Mutating a nanobody against a YahF/FdrA-like protein

The target is a YahF/FdrA-like protein from Enterobacteriaceae, possibly a single domain of it.

Target sequence: MSIRIVVKKNTYFDSVSLMSISTRANKLDGVEQAFVAMATEMNKGVLKNLGLLTPELEEAKSGDLMIVIKGASEAANDQTLVAIEDLFTHKEQGGSMKRAMPRLPVRRSMFLTATWR

Starting nanobody, numbered sequentially along the chain: QVQLVESGGGSVQPGESLRLSCQASGRLSSNAIFAWYRQAPGKQRELVARIYGDGGREYGDSAWGRFTISRDNTRNTVYLQMTSLNVEDTAVYYCNGQQRSGRNADYGEEYWGRGTQVTVSS

Predicted starting complex, target first:
């Protein structure tokens, strides 16, 4: 069991899209809990009630995207993060983003799992 | 060619805090992955926390909510802030550094520190 935390700065998705992504992520193999949301005070409150709020998440600005995954292993969390990033790419193509996500260099080829673009 | 030296270990009472430091020497890229592992007597070594090159973090179940990993690139140092310590946290804590070999998933060279003892007892 381990918990993965990623905060994407200045990255906006609407709440309906993020709720859909969170619901789909929670059904993936090796996921105990997944939470994908903007870093609003309301959403931080939800994380606190789930026991998933940390100092680094508390420091996130409301325009930042939070990804929190409690999964079976580090490897499972890697796979879940890739799946979440793929869902962002699908939503980006099918909807508008208020602000472009920070371009992470390519999928896994330079860093961790790349953003969906 | 890279050396990792831990410091900040010691003896504390339950409920207290410690901050471990890991000073890296030599040439590690800014996208290197750093981690803290620990090993208690009679147990296998386990992940405590990891920090990825893009700032993402991973926490082991035993560290969740109590420990925070951070990185200071200007000092080439990685920290583990430990709070609310309990006797089960007694272990040798090892710093780990992992160089990337061009892709996120690929192994690069891996480096280990000698470890620092943390003892929690009343």
């Amino acid at each position: 069991m381990s918990i993965r935390i990623v905060v994407k700065k200045n990255t906006y998705f609407d709440s309906v899209s993020l709720m859909s992504i969170s619901t789909r992520a929670n059904k993936l193999d090796g996921v105990e809990q997944a939470f994908v949301a903007m870093a609003t005070e309301m959403n931080k409150g939800v994380l606190k009630n789930l026991g998933l709020l940390t100092p680094e998440l508390e420091e996130a600005k409301s325009g930042d995207l939070m990804i929190v995954i409690k999964g079976a292993s580090e490897a499972a969390n890697d796979q879940t993060l890739v799946a979440i990033e793929d869902l962002f790419t699908h939503k980006e193509q099918g909807g508008s983003m208020k602000r472009a996500m920070p371009r992470l260099p390519v999928r896994r080829s330079m860093f961790l799992t790349a953003t969906w673009r | 060619q890279v050396q990792l030296v831990e410091s900040g270990g010691g003896s504390v009472q339950p409920g207290e805090s410690l901050r471990l430091s890991c000073q890296a020497s030599g040439r590690l890229s800014s996208n290197a992955i750093f981690a803290w592992y620990r090993q208690a007597p009679g147990k296998q070594r386990e992940l405590v926390a990891r920090i990825y090159g893009d700032g993402g973090r991973e926490y082991g179940d035993s560290a969740w909510g109590r420990f925070t990993i951070s990185r200071d690139n200007t000092r080439n140092t990685v920290y583990l802030q430990m709070t609310s310590l309990n006797v089960e946290d007694t272990a040798v804590y090892y710093c780990n550094g992992q160089q990337r070999s061009g892709r996120n998933a690929d192994y690069g060279e891996e480096y280990w520190g000698r470890g620092t003892q943390v003892t929690v007892s009343s």

All structures and outcomes here come from computer prediction, and none is measured in an experiment.

The first variant changes aspartate 54 to tryptophan in the nanobody's CDR2. It is predicted to bind much more weakly than the starting design, which remains the template for further mutations. Asp54 has no steady contact with the target, and the tryptophan variant cannot be placed on the target with confidence, so contacts do not explain the loss. One possibility is that this glycine-rich turn needs a small polar residue to hold its shape.

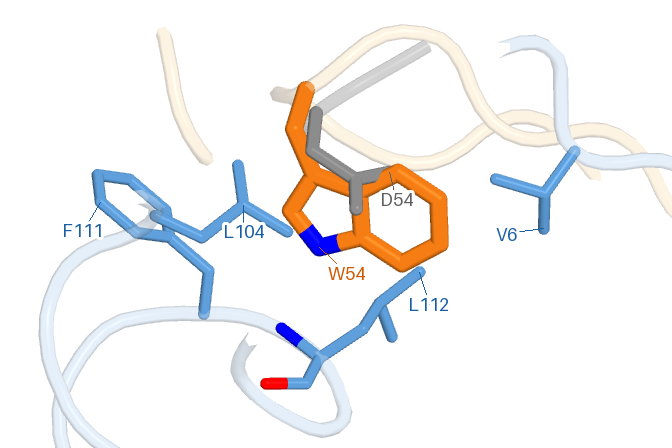
Aspartate 54 to tryptophan, overlaid on the template's pose near target Val6, Leu104, Phe111 and Leu112, with the old side chain in gray, the new one in orange and target residues in blue. Only one of the repeated predictions is pictured each time, with dashes for its possible hydrogen bonds; some don't hold up in repeat predictions, and the text doesn't count them.

Changing glycine 108 to glutamate in CDR3 leaves predicted binding about the same. Gly108 makes no lasting contact, while the glutamate only grazes the target's Leu112, Ala114 and Thr115, and the pose moves. None of these residues offers a positive charge to pair with, which may be why the added carboxylate brings nothing. The mutation is not kept.

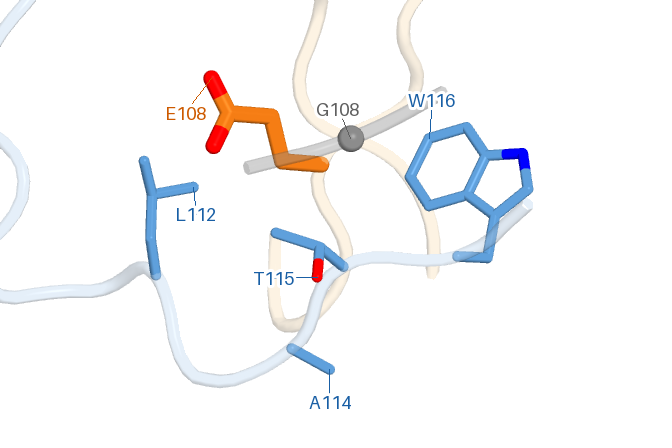
Glycine 108 to glutamate, with target Leu112, Ala114, Thr115 and Trp116.

Back in CDR2, glycine 56 to valine gives a large predicted loss. Gly56 brushes the target's Ile5, right beside the point where nanobody residue 57 forms a backbone hydrogen bond with that same residue. With valine, the complex has no reliable arrangement. A branched side chain may not fit so close to the target strand, or may prevent a backbone bend that glycine adopts easily.

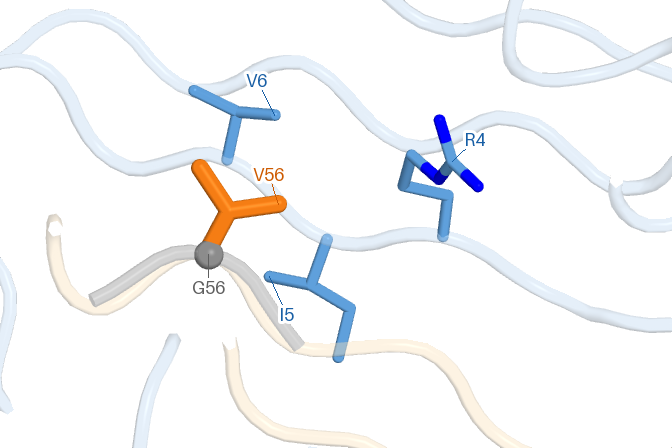
Glycine 56 to valine, with target Arg4, Ile5 and Val6.

The next variant takes glycine 56 to arginine, and it too is expected to hurt badly. The glycine's light touch on target Ile5 again gives way to an uncertain placement. Arginine is long, flexible and charged where valine is short and nonpolar, so the shared result suggests that the difficulty lies in having a side chain here at all. The template keeps Gly56.

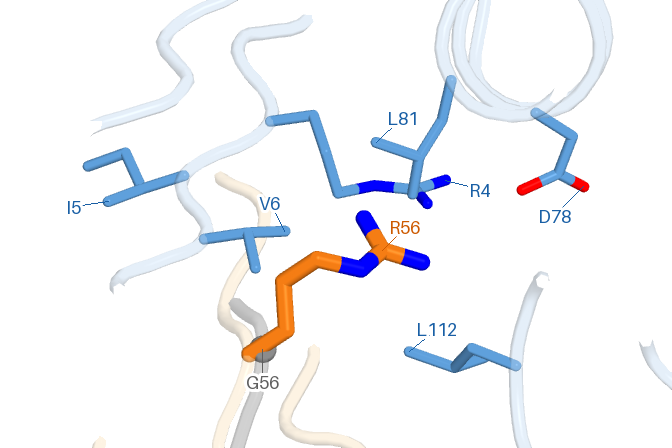
Arginine in place of glycine 56, overlaid on the template's pose with target Arg4, Ile5, Val6, Asp78, Leu81 and Leu112.

With arginine 57 to valine, also in CDR2, the nanobody is predicted to bind more tightly. Arg57 makes a backbone hydrogen bond with target Ile5 and lies against target Glu56, forming a salt bridge with it. Valine keeps the backbone bond and the contact with Glu56, gives up the salt bridge, and now also rests against Ile5. The pose shifts, and nanobody Asp61 loses its backbone hydrogen bond with target Met1.

Valine favors an extended strand and offers a compact nonpolar surface to the isoleucine. Together these plausibly outweigh the salt bridge, since a charge pair at a protein surface must compete with water. This variant becomes the template.

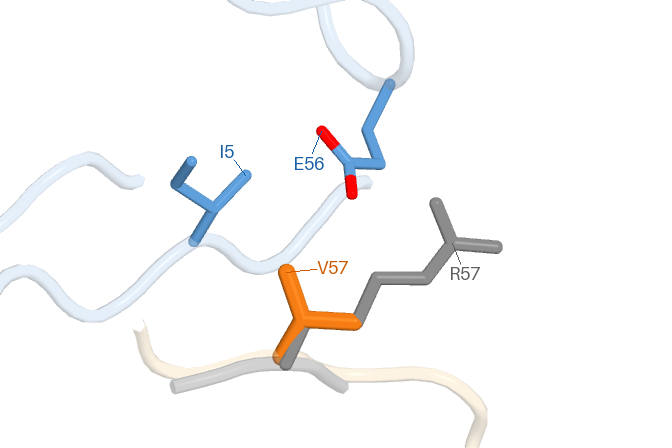
Arginine 57 to valine, with target Ile5 and Glu56.

On the Val57 template, glycine 56 to glutamate is predicted to weaken binding sharply. The glycine lightly touches target Ile5 and Val6, whereas the glutamate variant finds no dependable position. Nonpolar, positive and negative replacements have now fared alike, which points to tight space or backbone geometry more than to charge. Gly56 stays.

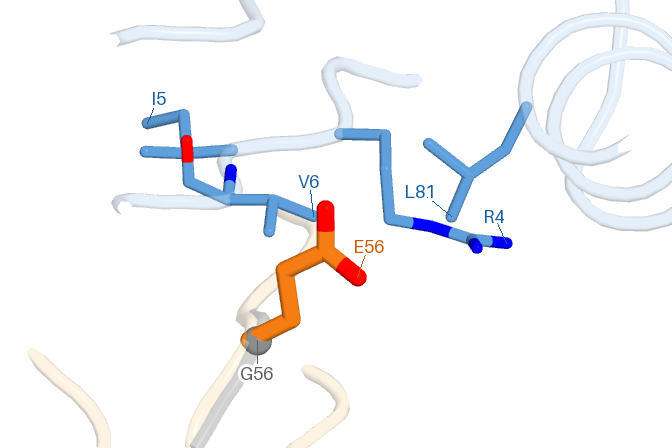
Glycine 56 to glutamate, overlaid on the template's pose with target Arg4, Ile5, Val6 and Leu81.

A large predicted loss follows from tyrosine 59 to lysine in CDR2. Tyr59 forms a backbone hydrogen bond with target Ile3, lies against Ile5 and Glu56, and hydrogen bonds to Glu56. The lysine variant yields no trustworthy complex. Lysine could in principle pair with the glutamate, but it lacks the flat ring that covers the neighboring isoleucine, and that surface probably matters more than an added charge. The template is unchanged.

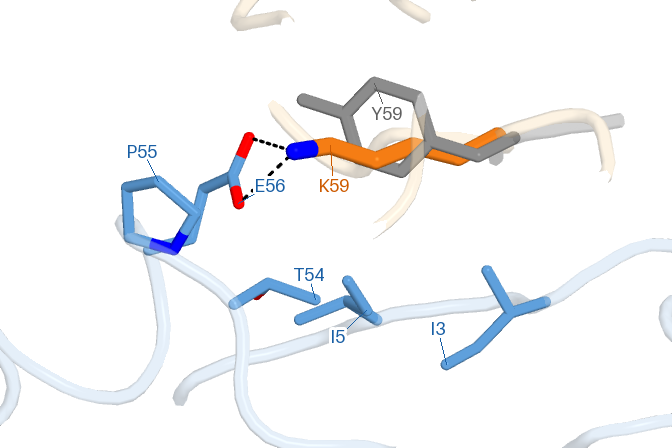
Tyrosine 59 to lysine, with target Ile3, Ile5, Thr54, Pro55 and Glu56.

In CDR3, tyrosine 107 to lysine is expected to make no real difference. Neither side chain has a steady contact with the target. The same substitution that is so costly at position 59 is neutral here, presumably because this residue lies outside the interface. It is not carried forward.

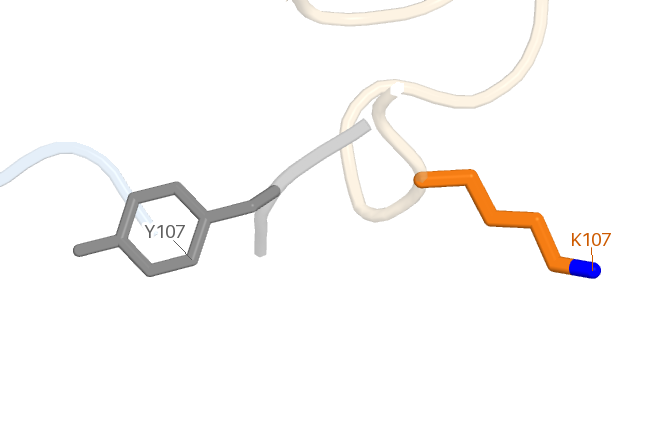
Tyrosine 107 to lysine, with the old nanobody overlaid on the new pose and no target residue close enough to draw.

Mutating arginine 50 to phenylalanine, at the start of CDR2, is predicted to make binding far weaker. Arg50 sits against Glu74 on a target helix and forms a salt bridge with it. With phenylalanine, where the nanobody sits becomes uncertain. The ring would leave the target's carboxylate next to a nonpolar surface without its charged partner, a likely reason for the loss. The mutation is dropped.

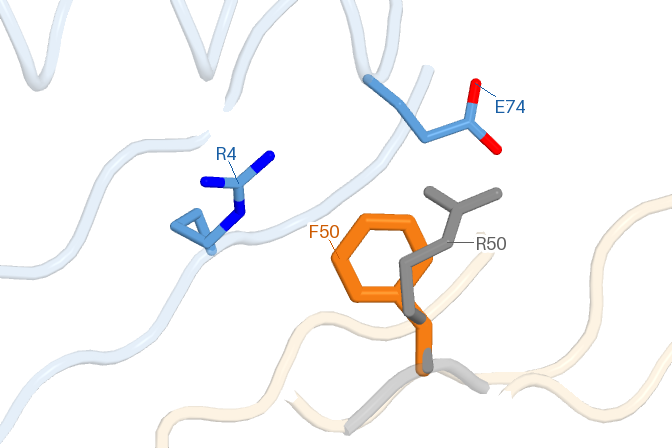
Arginine 50 to phenylalanine, overlaid on the template's pose with target Arg4 and Glu74.

Tyrosine 52 to arginine, further along CDR2, is also expected to hurt a great deal. Tyr52 lies along the target's Arg4 and hydrogen bonds to it, while the arginine variant has no well-defined binding position. An aromatic ring is a good neighbor for an arginine side chain, and replacing it with another positive charge probably turns a favorable contact into a repulsive one. Tyr52 is retained.

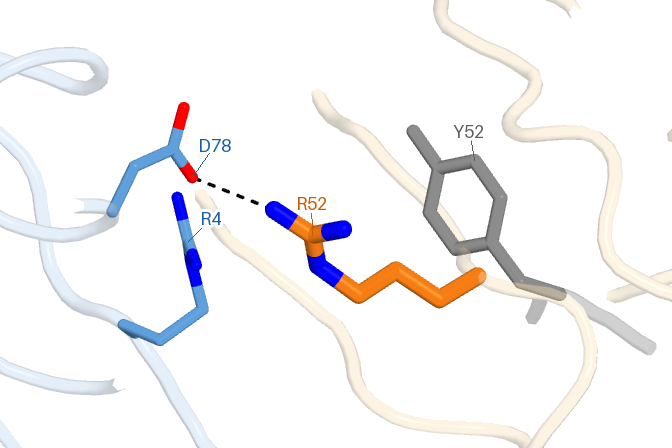
Tyrosine 52 to arginine, with target Arg4 and Asp78.

Shortening glutamate 58 to aspartate in CDR2 produces a large predicted loss. Glu58 forms a salt bridge with target Arg4, hydrogen bonds to Ser2 and Asn77, and fits against Ser2, Ile3, Arg4 and Glu74. The aspartate variant cannot be positioned reliably. Since the charge is preserved and only a methylene group is removed, reach seems to be the issue: the carboxylate may need the full length of glutamate to meet partners on both the strand and the helix. Glu58 stays.

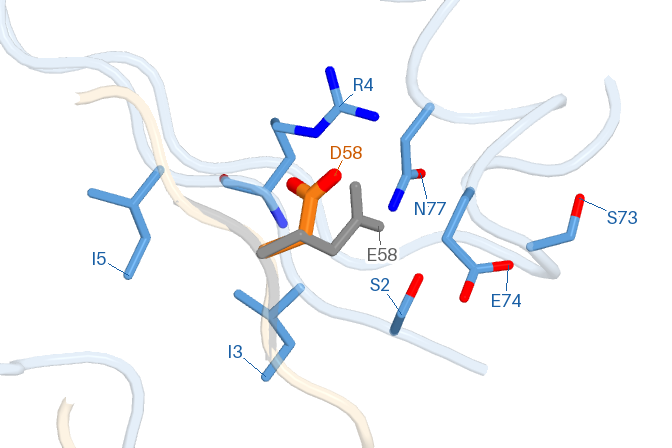
Glutamate 58 to aspartate, overlaid on the template's pose with target Ser2, Ile3, Arg4, Ile5, Ser73, Glu74 and Asn77.

For arginine 50 to lysine, the result is a predicted gain. Lysine preserves the salt bridge with target Glu74, although it no longer presses against that residue as arginine does. Taken with the phenylalanine variant, this suggests that the positive charge is the essential feature. The contacts do not show why lysine is preferred, though its slimmer end may fit more easily. The template now carries Lys50 and Val57.

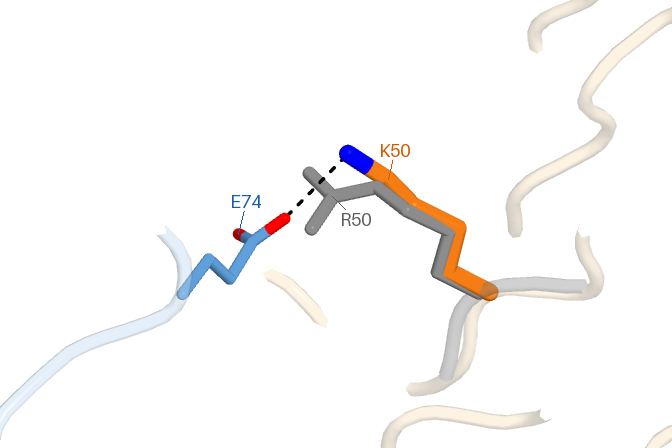
Arginine 50 to lysine, with target Glu74.

The variant with valine 57 to threonine is predicted to bind more weakly than this template. Threonine keeps the backbone hydrogen bond with target Ile5 and the contact with Glu56, and adds a hydrogen bond to Glu56, but it loses valine's side-chain contact with Ile5. The pose moves, and nanobody Tyr59 no longer lies against Glu56. The two side chains have nearly the same shape, so the comparison suggests that a methyl group against Ile5 is worth more than a hydroxyl toward Glu56. Val57 is kept.

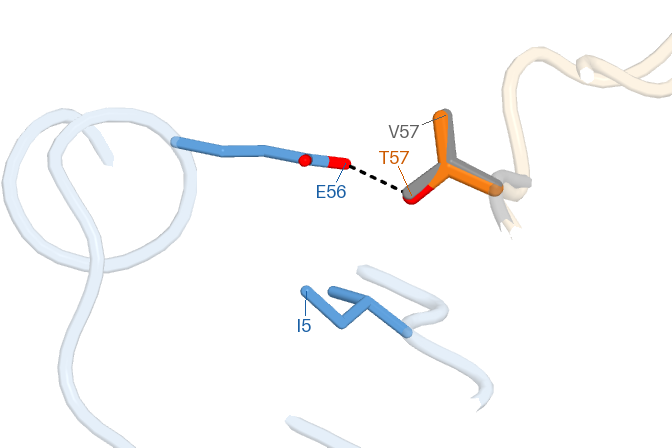
Valine 57 to threonine, with the old nanobody overlaid on the new pose beside target Ile5 and Glu56.

Glutamate 58 to threonine is expected to hurt severely. The salt bridge with target Arg4 and the hydrogen bonds to Ser2 and Asn77 disappear, leaving only glancing contact with Ser2, Ile3, Arg4 and Glu74. Elsewhere, nanobody Lys50 settles against target Glu74 while framework Leu47 loses contact with it. Threonine is both short and uncharged, and apparently cannot stand in for the glutamate's polar network. The template stays as it is.

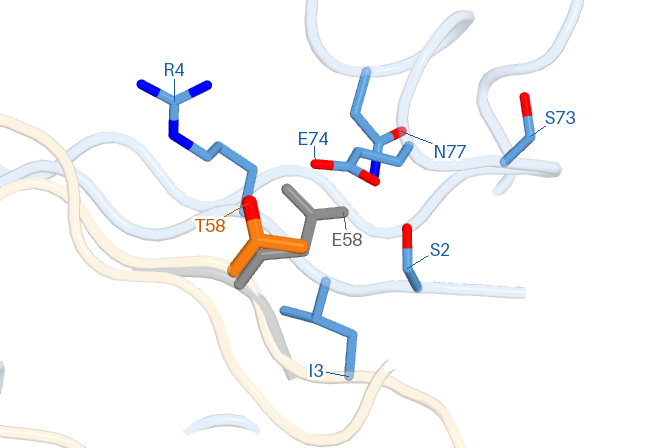
Glutamate 58 to threonine, with target Ser2, Ile3, Arg4, Ser73, Glu74 and Asn77.

Changing glutamate 58 to tyrosine likewise gives a much weaker predicted binder, and the mutation is set aside. In place of the glutamate's bonds to target Ser2, Arg4 and Asn77, there is no convincing complex to inspect. Tyrosine has length and a hydroxyl, but it is bulky and has no negative charge. The replacements at this position together imply that the site needs both the charge and the dimensions of glutamate.

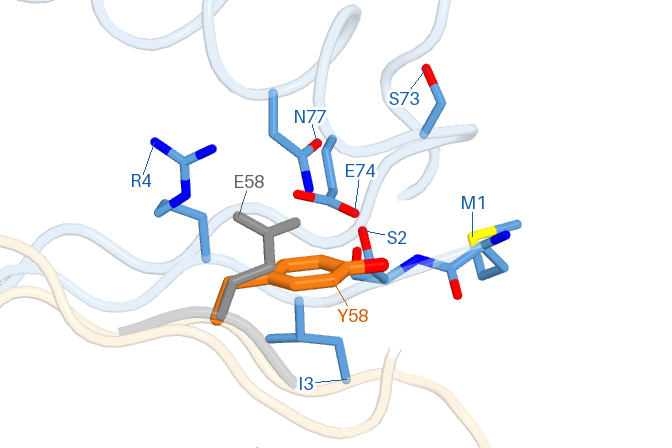
Glutamate 58 to tyrosine, overlaid on the template's pose with target Met1, Ser2, Ile3, Arg4, Ser73, Glu74 and Asn77.

Enlarging tyrosine 59 to tryptophan brings a large predicted loss. Tryptophan retains the backbone hydrogen bond with target Ile3 and still covers Ile5, but both the hydrogen bond and the close contact with Glu56 are gone. The pose shifts and other nanobody residues suffer: Val57 leaves Ile5, Glu58 leaves Ile3, and framework Trp64 loses its hydrogen bond to the backbone of target Gly51. An aromatic ring alone is evidently not enough. Tyrosine's size and hydroxyl both appear to suit this spot, and it stays.

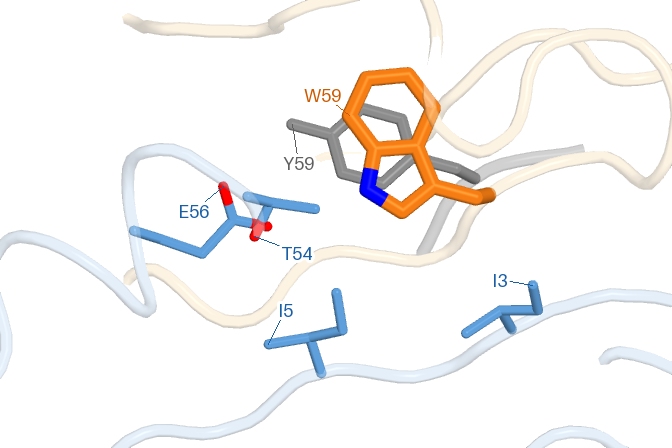
Tyrosine 59 to tryptophan, with target Ile3, Ile5, Thr54 and Glu56.

Reverting valine 57 to arginine, now with Lys50 present, is expected to hurt. The backbone hydrogen bond with target Ile5 persists and the salt bridge with Glu56 returns, but the side-chain contact with Ile5 is lost. The pose moves, and nanobody Glu58 loses its contact with target Ile3. As with threonine, a polar interaction with Glu56 seems not to make up for nonpolar contact with Ile5. The template keeps valine.

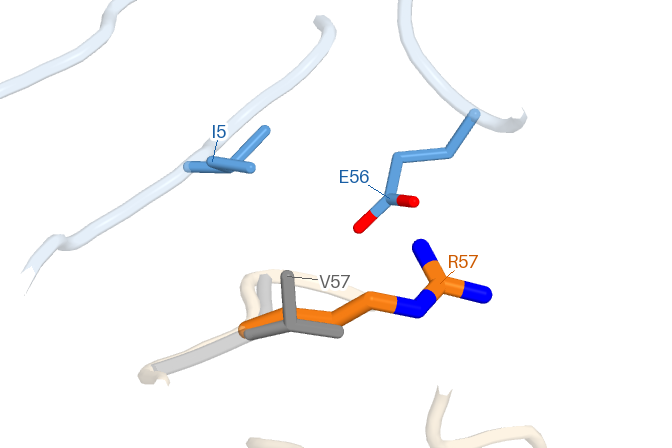
Valine 57 to arginine, with target Ile5 and Glu56.

With isoleucine 33 to serine in CDR1, the nanobody is predicted to bind more tightly. Neither residue makes a steady contact with the target, so the effect appears indirect. Nanobody Tyr52 gains a hydrogen bond to target Glu74, while Leu47 loses contact with Glu74 and Glu58 with Ile3. A smaller side chain at position 33 may let the neighboring CDR2 settle differently, though the contacts do not establish this. The mutation is kept.

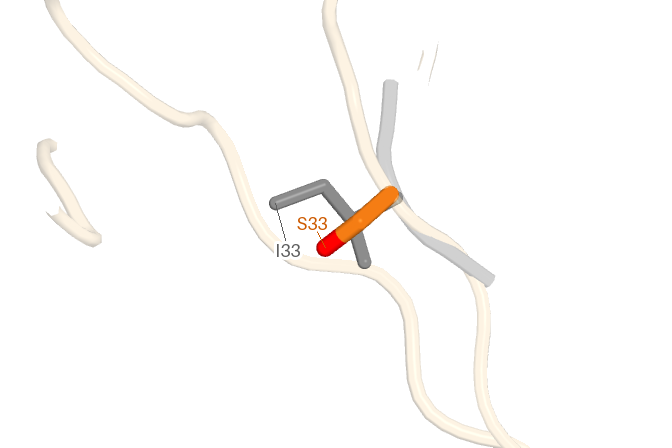
Isoleucine 33 to serine, with no target residue close enough to draw.

The best design carries isoleucine 33 to serine, arginine 50 to lysine and arginine 57 to valine. It is predicted to bind much more tightly than the starting nanobody, and its interface is modelled with confidence.

Final sequence: QVQLVESGGGSVQPGESLRLSCQASGRLSSNASFAWYRQAPGKQRELVAKIYGDGGVEYGDSAWGRFTISRDNTRNTVYLQMTSLNVEDTAVYYCNGQQRSGRNADYGEEYWGRGTQVTVSS

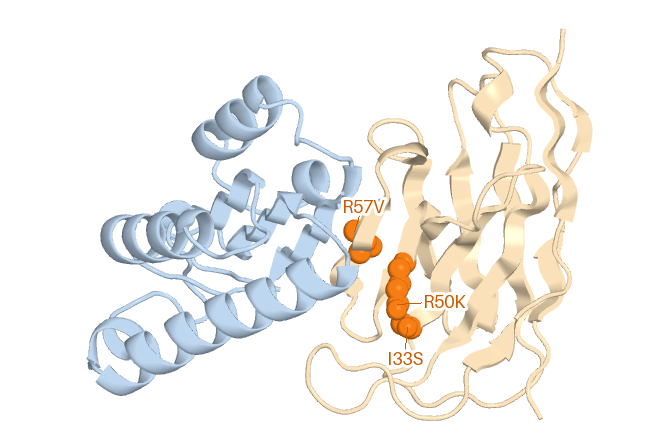
The whole final complex, with the target in pale blue, the nanobody in pale orange and the side chains that differ from the start as orange spheres.

The predictions favor a binder that runs its backbone alongside the target's N-terminal strand. In the final design, nanobody Val57, Tyr59 and Asp61 form backbone hydrogen bonds with target Ile5, Ile3 and Met1, respectively. Around Ile5, the preference is for well-fitting nonpolar surface: valine at position 57 and tyrosine at 59, whose hydroxyl can also reach target Glu56. Framework Trp64, which no variant tests, covers target Ile3, Ile5, Leu52 and Thr54 and hydrogen bonds to the backbone of Gly51.

Around target Arg4 and Glu74, the predictions favor precisely placed polar groups. Position 58 needs glutamate to reach Ser2, Arg4 and Asn77. Position 52 is suited by tyrosine, which hydrogen bonds to Arg4 and Glu74, and position 50 by a positive charge for Glu74, with lysine ahead of arginine. Behind the interface, serine is preferred to isoleucine at position 33. The final model also places CDR3 on an acidic target helix, with Arg100 and Asn104 at Asp78 and Arg103 at Val82, Glu85 and Asp86, but no mutation tests what those contacts contribute.

The predictions argue against replacing Gly56, putting tryptophan at 54, removing the charge at 50, introducing arginine at 52, or exchanging Glu58 or Tyr59 even for close chemical relatives. They also disfavor trading the nonpolar contact at 57 for a polar bond to target Glu56. The mutations tried at 107 and 108 offer no predicted benefit.